The starting design was a 63-residue minibinder that lay against the bacterial protein ApaG, pairing one strand with a target strand and resting a helix alongside.

Target sequence: MSAGVRVEVHVKPEYAEVHSDPGNRRYLFIYHVSIYNAGTVSVQLLSRYWQISDADGRVEEVQGDGVVGQQPVIAAGQAFYYHSFCVLETPVGCMQGSYRMSRPDDGEVFDVPIAAFTLAVPGSLN

Starting design: RIIRIVPYEANSFEEKIDKVLEFLDKKEEDDDDEDDDYELIFIDENGNESSAHITSNGFVPYH

Backbone model:
Amino acid sequence: MSAGVRVEVHVKPEYAEVHSDPGNRRYLFIYHVSIYNAGTVSVQLLSRYWQISDADGRVEEVQGDGVVGQQPVIAAGQAFYYHSFCVLETPVGCMQGSYRMSRPDDGEVFDVPIAAFTLAVPGSLN
Amino acid sequence: RIIRIVPYEANSFEEKIDKVLEFLDKKEEDDDDEDDDYELIFIDENGNESSAHITSNGFVPYH
């Protein structure tokens, strides 16, 4: 971990029934992300990496610059919020990943893990 | 494997979802079994870009 850096990532997924079509194996999930800078120095989000898996064991990886078209600088004690979506062919899946970030003051680059979370249609886990 | 770029204008989260779902319908109708991936690029009225990656397996992580 870089000195003065403490970043907390929280994700809340939700199933978007309106955009889904189970009869055509389409399950759309919206996920809400909060990136909180609990450290003492600013950080800048550069890129994200996601590993996405479904109930059939398929796994895909995605990497790209920024999030939702932005590379925000998050000051100490502040948070950046965004939401996004993911389409699966099964009613259950999993996402995990990391953000690549930097400290703008010296350009040091580091990764922040995104803990695995489950995407699930309500009631499908039982 | 070829990644094909498909540009769209979309100003809202809902428009981006609609474009992705329309693309998935059209991809299936075209009956192209090639293992191509697609990168859908969305540009809003302010010039901001976002994208969705569509894999041959049907995953669509939006970012």

The binder's fourth strand made backbone hydrogen bonds from V60 and Y62 to target V87 and F85, while binder F59 sat among target I52, L88 and their neighbors. Along the binder helix, F13, I17 and V20 covered target F85, and D25 formed a salt bridge with target R26. All structures and outcomes described here were predicted by computation, and none was measured.

Trial 1 combined L24I and E28K and scored level with the starting design, which remained the running best. Helix position 24 shifted its packing from target R26 to V87. Position 28 only grazed the target with either charge, which may explain why the reversal was tolerated.

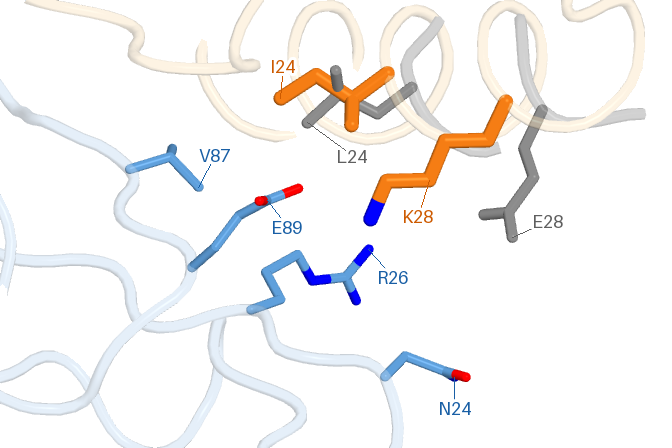
L24I and E28K near target N24, R26, V87 and E89, with old side chains gray, new ones orange and target residues blue. Each close-up shows one of several predicted models, with close polar atoms joined by dashes; the text counts only contacts that most of the models share.

In trial 2, P61I ranked higher and became the running best. Both residues lay against target I52 and V62, and binder Y62 lost a backbone hydrogen bond to target Y31, so the contacts do not explain the gain. Isoleucine probably suits the pairing strand better than conformationally restricted proline.

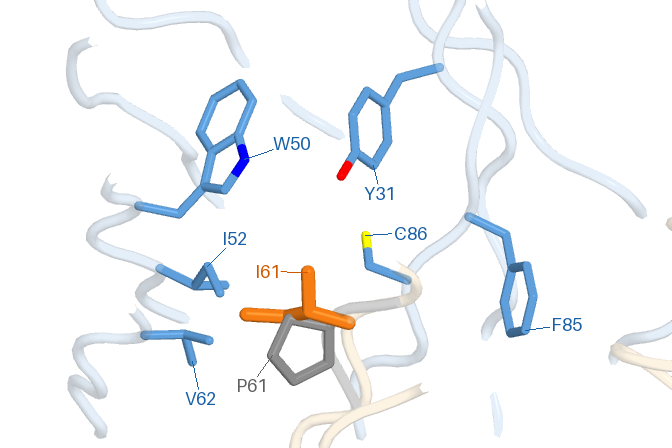
P61I with target W50, I52 and V62.

Trial 3, L21A, left the ranking about the same and was not kept. Shortening this helix side chain gave up packing against target H19 and most contact with R26, while binder L24 gained a backbone hydrogen bond to R26. The leucine's contribution therefore seemed small or replaceable.

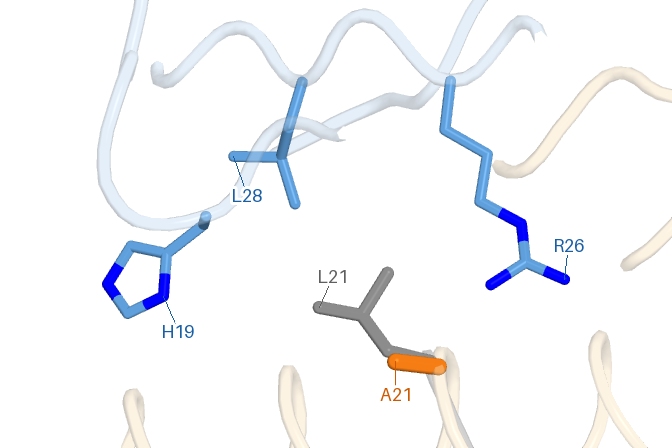
L21A beside target H19, R26 and L28.

Trial 4 paired F13W with F59Y and scored below the running best. In the helix, tryptophan retained the same partners, target I30 and H83 through F85. The tyrosine hydrogen-bonded to target D54 but left I52 and S53. Its hydroxyl may fit this partly nonpolar site poorly, although either replacement could have been responsible.

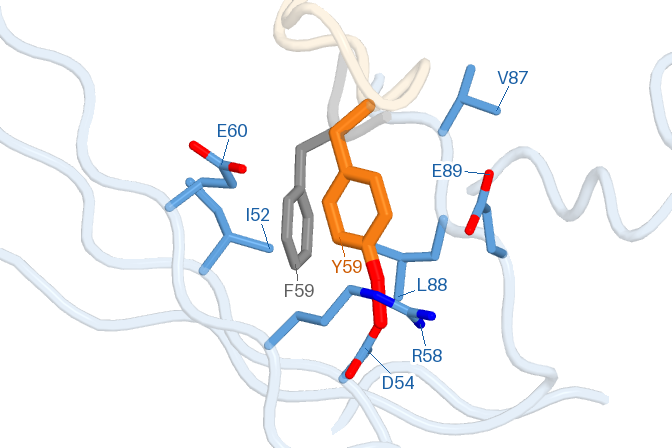
F59Y among target I52, D54, R58, E60 and L88.

Y62D, in trial 5, was computed to be neutral and was set aside. Aspartate lost the ring's contact with target V68 but preserved the strand pairing with F85 and added hydrogen bonds to S84 and Y31. The backbone here appeared to matter more than the ring.

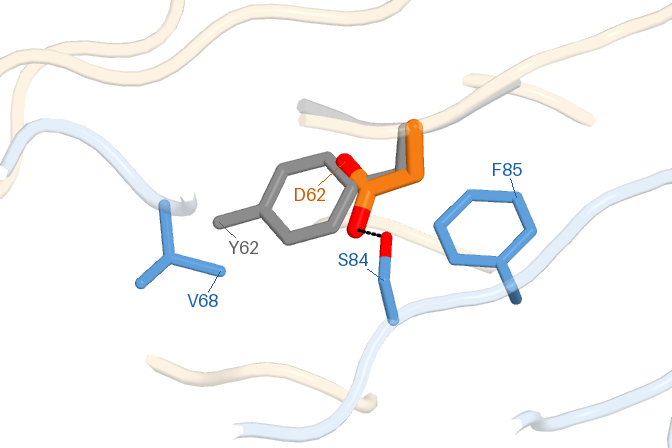
Y62D with target V68, S84 and F85.

Trial 6 introduced F59L, which ranked alongside the running best without displacing it. Leucine still touched target R58, E60 and L88 but no longer reached I52, S53 or D54. A smaller nonpolar residue apparently sufficed, so losing I52 alone is unlikely to explain trial 4.

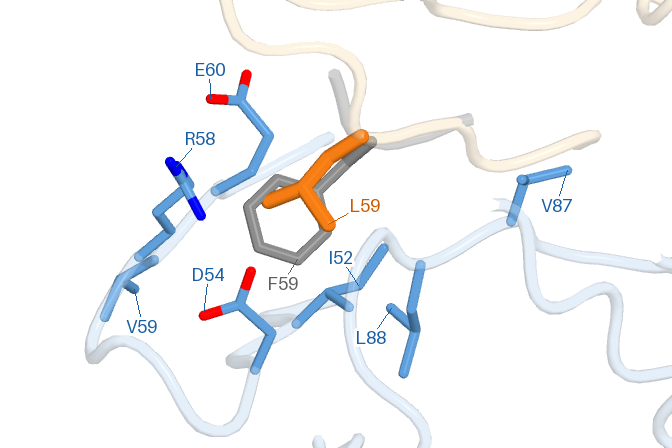
F59L among target I52, R58, E60 and L88.

In trial 7, T55S scored above the running best and was carried forward. Threonine in the third strand had simply rested against target E60, whereas serine also hydrogen-bonded to it. Binder N57 gained a hydrogen bond to the target V59 backbone, and binder Y62 recovered its bond to target Y31. Removing the methyl group may have let the hydroxyl turn toward the carboxylate.

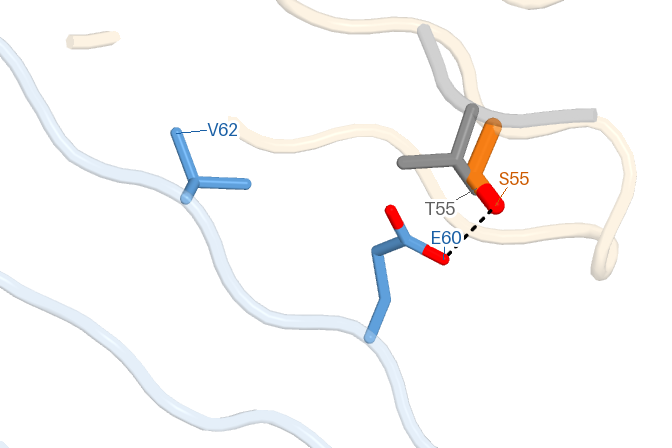
T55S beside target E60 and V62.

Trial 8, E14V with G58A, was computed to be unfavorable. Valine could not maintain the helix's hydrogen bond to target H19. Alanine, at the start of the fourth strand, pressed against target E89, and the new bonds from binder S55 and N57 to target E60 and V59 disappeared. The cost could not be assigned to either replacement alone.

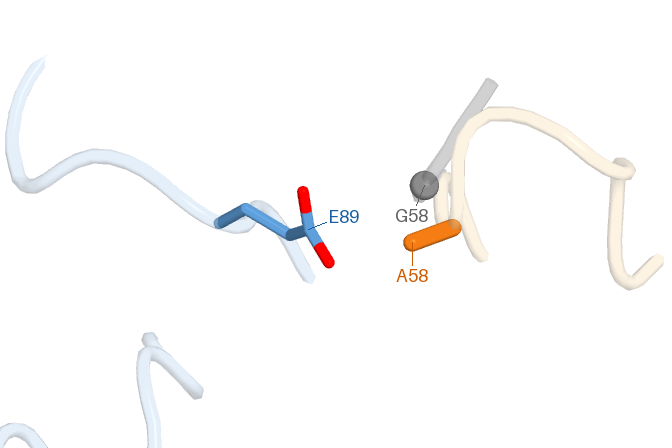
G58A next to target E89.

Trial 9 brought in P7D and H63L, which together ranked higher and entered the running best. Position 7, in the first strand, made no lasting target contact before or after. At the C-terminus, leucine kept the packing against target R48 and V62 and the backbone pairing with V68, while a backbone hydrogen bond to R48 replaced histidine's bond. Leucine may suit that surface better, but neither replacement was tested separately.

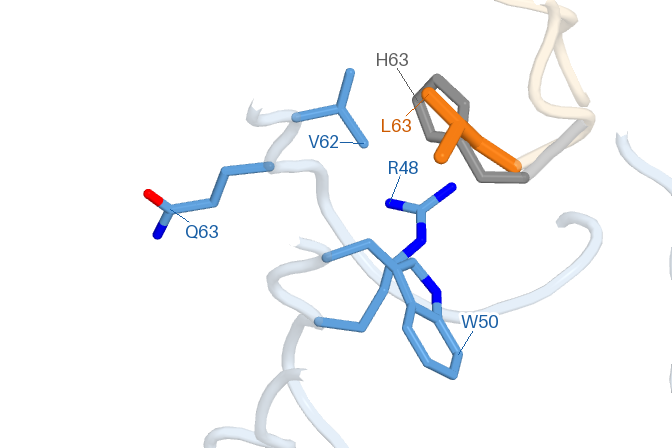
H63L with target R48, W50 and V62.

F59H ranked lower in trial 10. Like tyrosine, histidine hydrogen-bonded to target D54 and withdrew from I52 and S53. Because leucine had shed those same contacts without penalty, added polarity seemed the likelier cause.

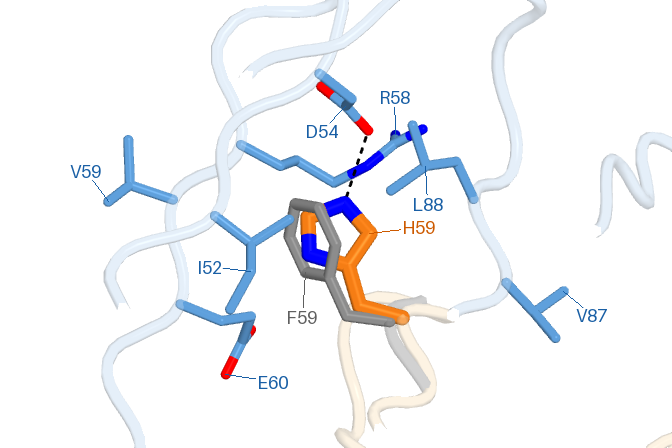
F59H among target I52, D54, R58 and L88.

In trial 11, G58Y scored far below the running best. Glycine had only brushed the target, whereas tyrosine leaned on its E89, and binder S55 and N57 lost their respective hydrogen bonds to target E60 and V59. A bulky side chain here probably distorted the adjoining turn.

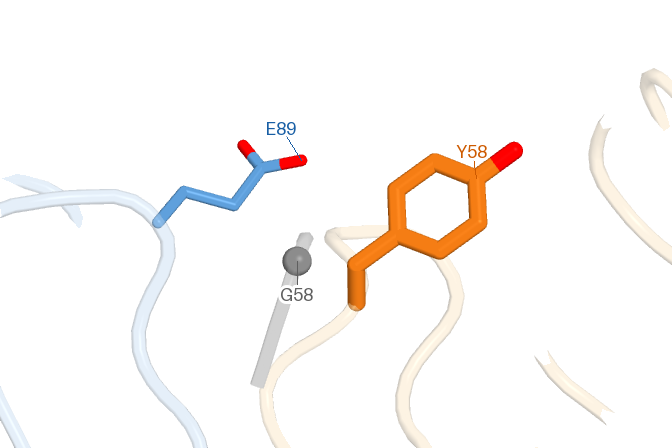
G58Y next to target E89.

Trial 12 combined E28D and N46D with no clear change in rank, and neither was retained. In the running best, binder E28 formed a salt bridge with target R26 and a hydrogen bond to N24. The shorter aspartate kept only the salt bridge, suggesting that the hydrogen bond was dispensable. Binder loop position 46 had no persistent target contact either way.

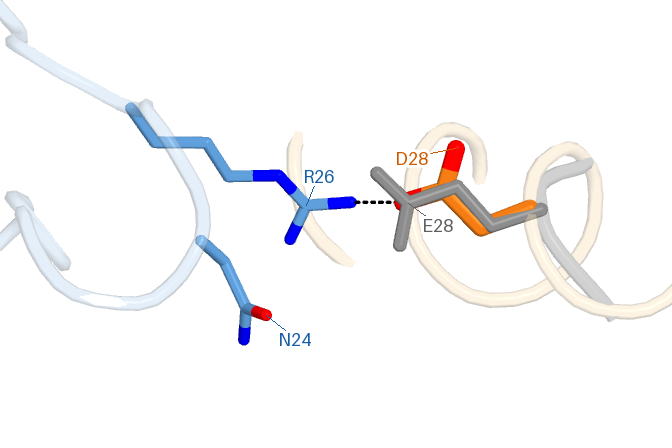
E28D near target N24 and R26.

Trial 13, S50T, scored about even with the running best and was dropped. Both residues lay against target V68 from the third strand, and the extra methyl group found no new partner.

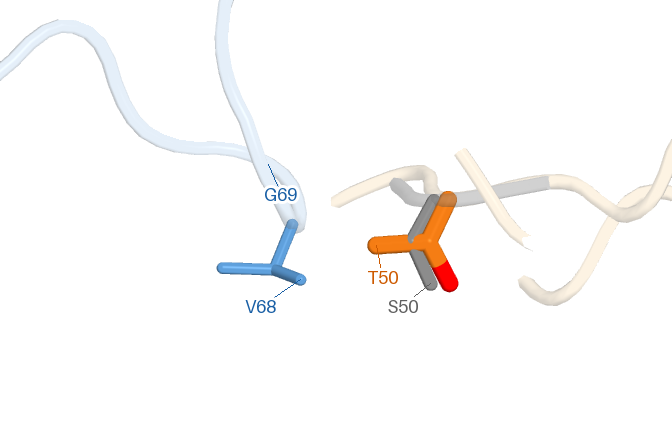
S50T beside target V68 and G69.

In trial 14, I2E and L24I were computed to be unfavorable together. Position 2 made no stable target contact and position 24 still lay against target R26, but binder S55 lost its hydrogen bond to target E60. Since L24I had been tolerated in trial 1, albeit in another context, the new charge may have disturbed the binder's first strand.

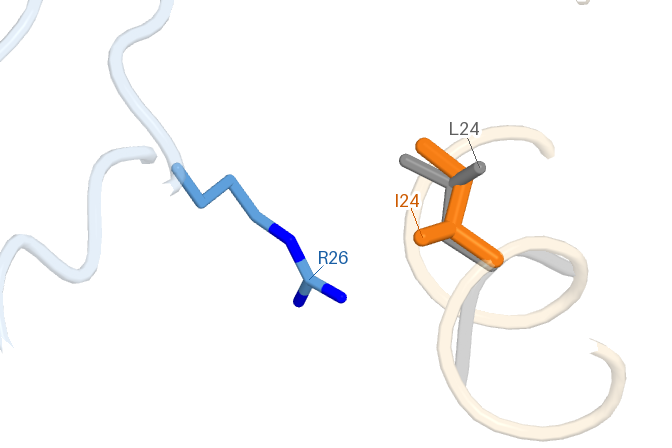
L24I beside target R26.

D18R made little difference to the ranking in trial 15 and was not adopted. Aspartate had skimmed target H19 from the helix, and arginine formed no lasting contact, consistent with a peripheral position.

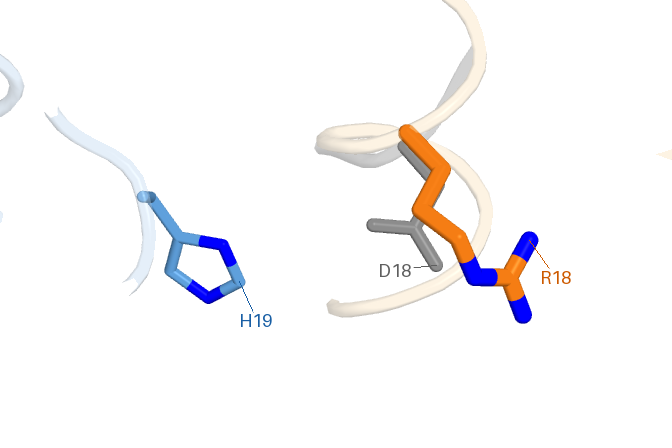
D18R near target H19.

Trial 16 tested G58P, which ranked much lower. Proline met target E89, while binder H53 and N57 lost hydrogen bonds to target E60. As with alanine and tyrosine, the bond from binder N57 to target V59 also broke, suggesting that the turn depended on glycine's small size or backbone freedom.

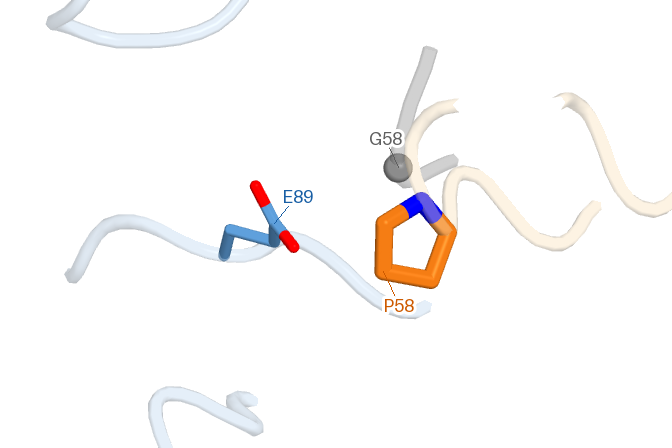
G58P next to target E89.

In trial 17, V60A with I61T scored below the running best. Alanine preserved the backbone pairing and contact with target V87, while threonine kept target I52 but lost V62. Reduced nonpolar coverage or alanine's weaker preference for strands could account for the decline, and the two effects were not separated.

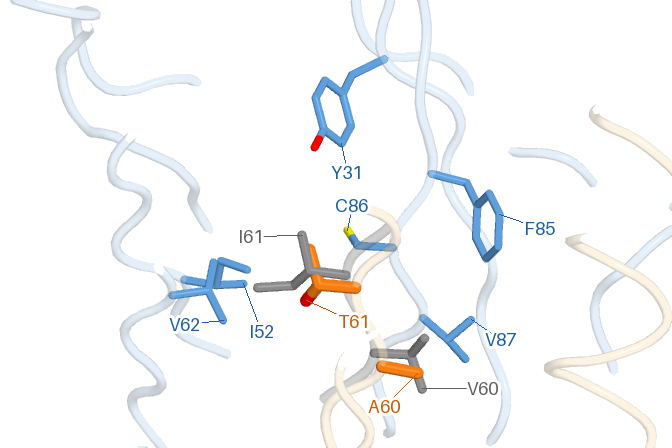
V60A and I61T with target I52, V62 and V87.

The best design overall was that of trial 9, carrying P7D, T55S, P61I and H63L. It ranked far higher than the start, and its interface was predicted with confidence.

Final design: RIIRIVDYEANSFEEKIDKVLEFLDKKEEDDDDEDDDYELIFIDENGNESSAHISSNGFVIYL

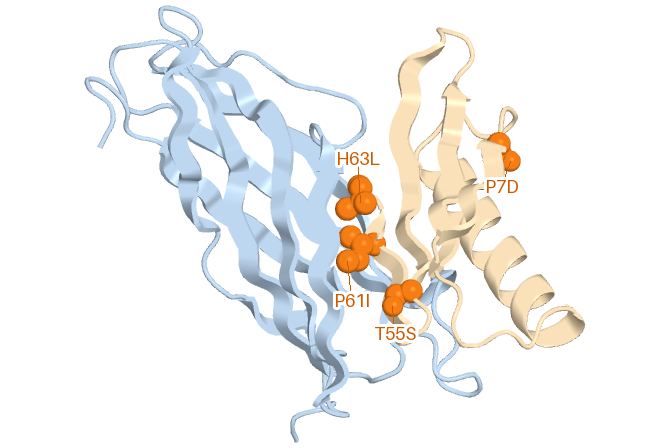
The final complex, with the target pale blue, the binder pale orange and side chains that differ from the start as orange spheres.

For ApaG, the predictions favored a binder whose positions 60, 62 and 63 paired through the backbone with target V87, F85 and V68. Along that segment they favored nonpolar phenylalanine or leucine at 59 and isoleucine at 61, over target I52 and V62. Valine at 60 and leucine at 63 had support only from paired replacements. Just before the strand, they favored serine at 55 and glycine at 58, with binder H53, S55 and N57 hydrogen-bonding to target E60.

In the modelled helix, nonpolar F13, I17 and V20 covered target F85 and acidic D25 and E28 faced target R26, although none was shown to be essential. Binder positions 18, 21, 28, 50 and 62 tolerated the replacements tried. The predictions argued most strongly against replacing G58, and also against a polar ring at 59, even one that gained a hydrogen bond, and against shrinking positions 60 and 61 together.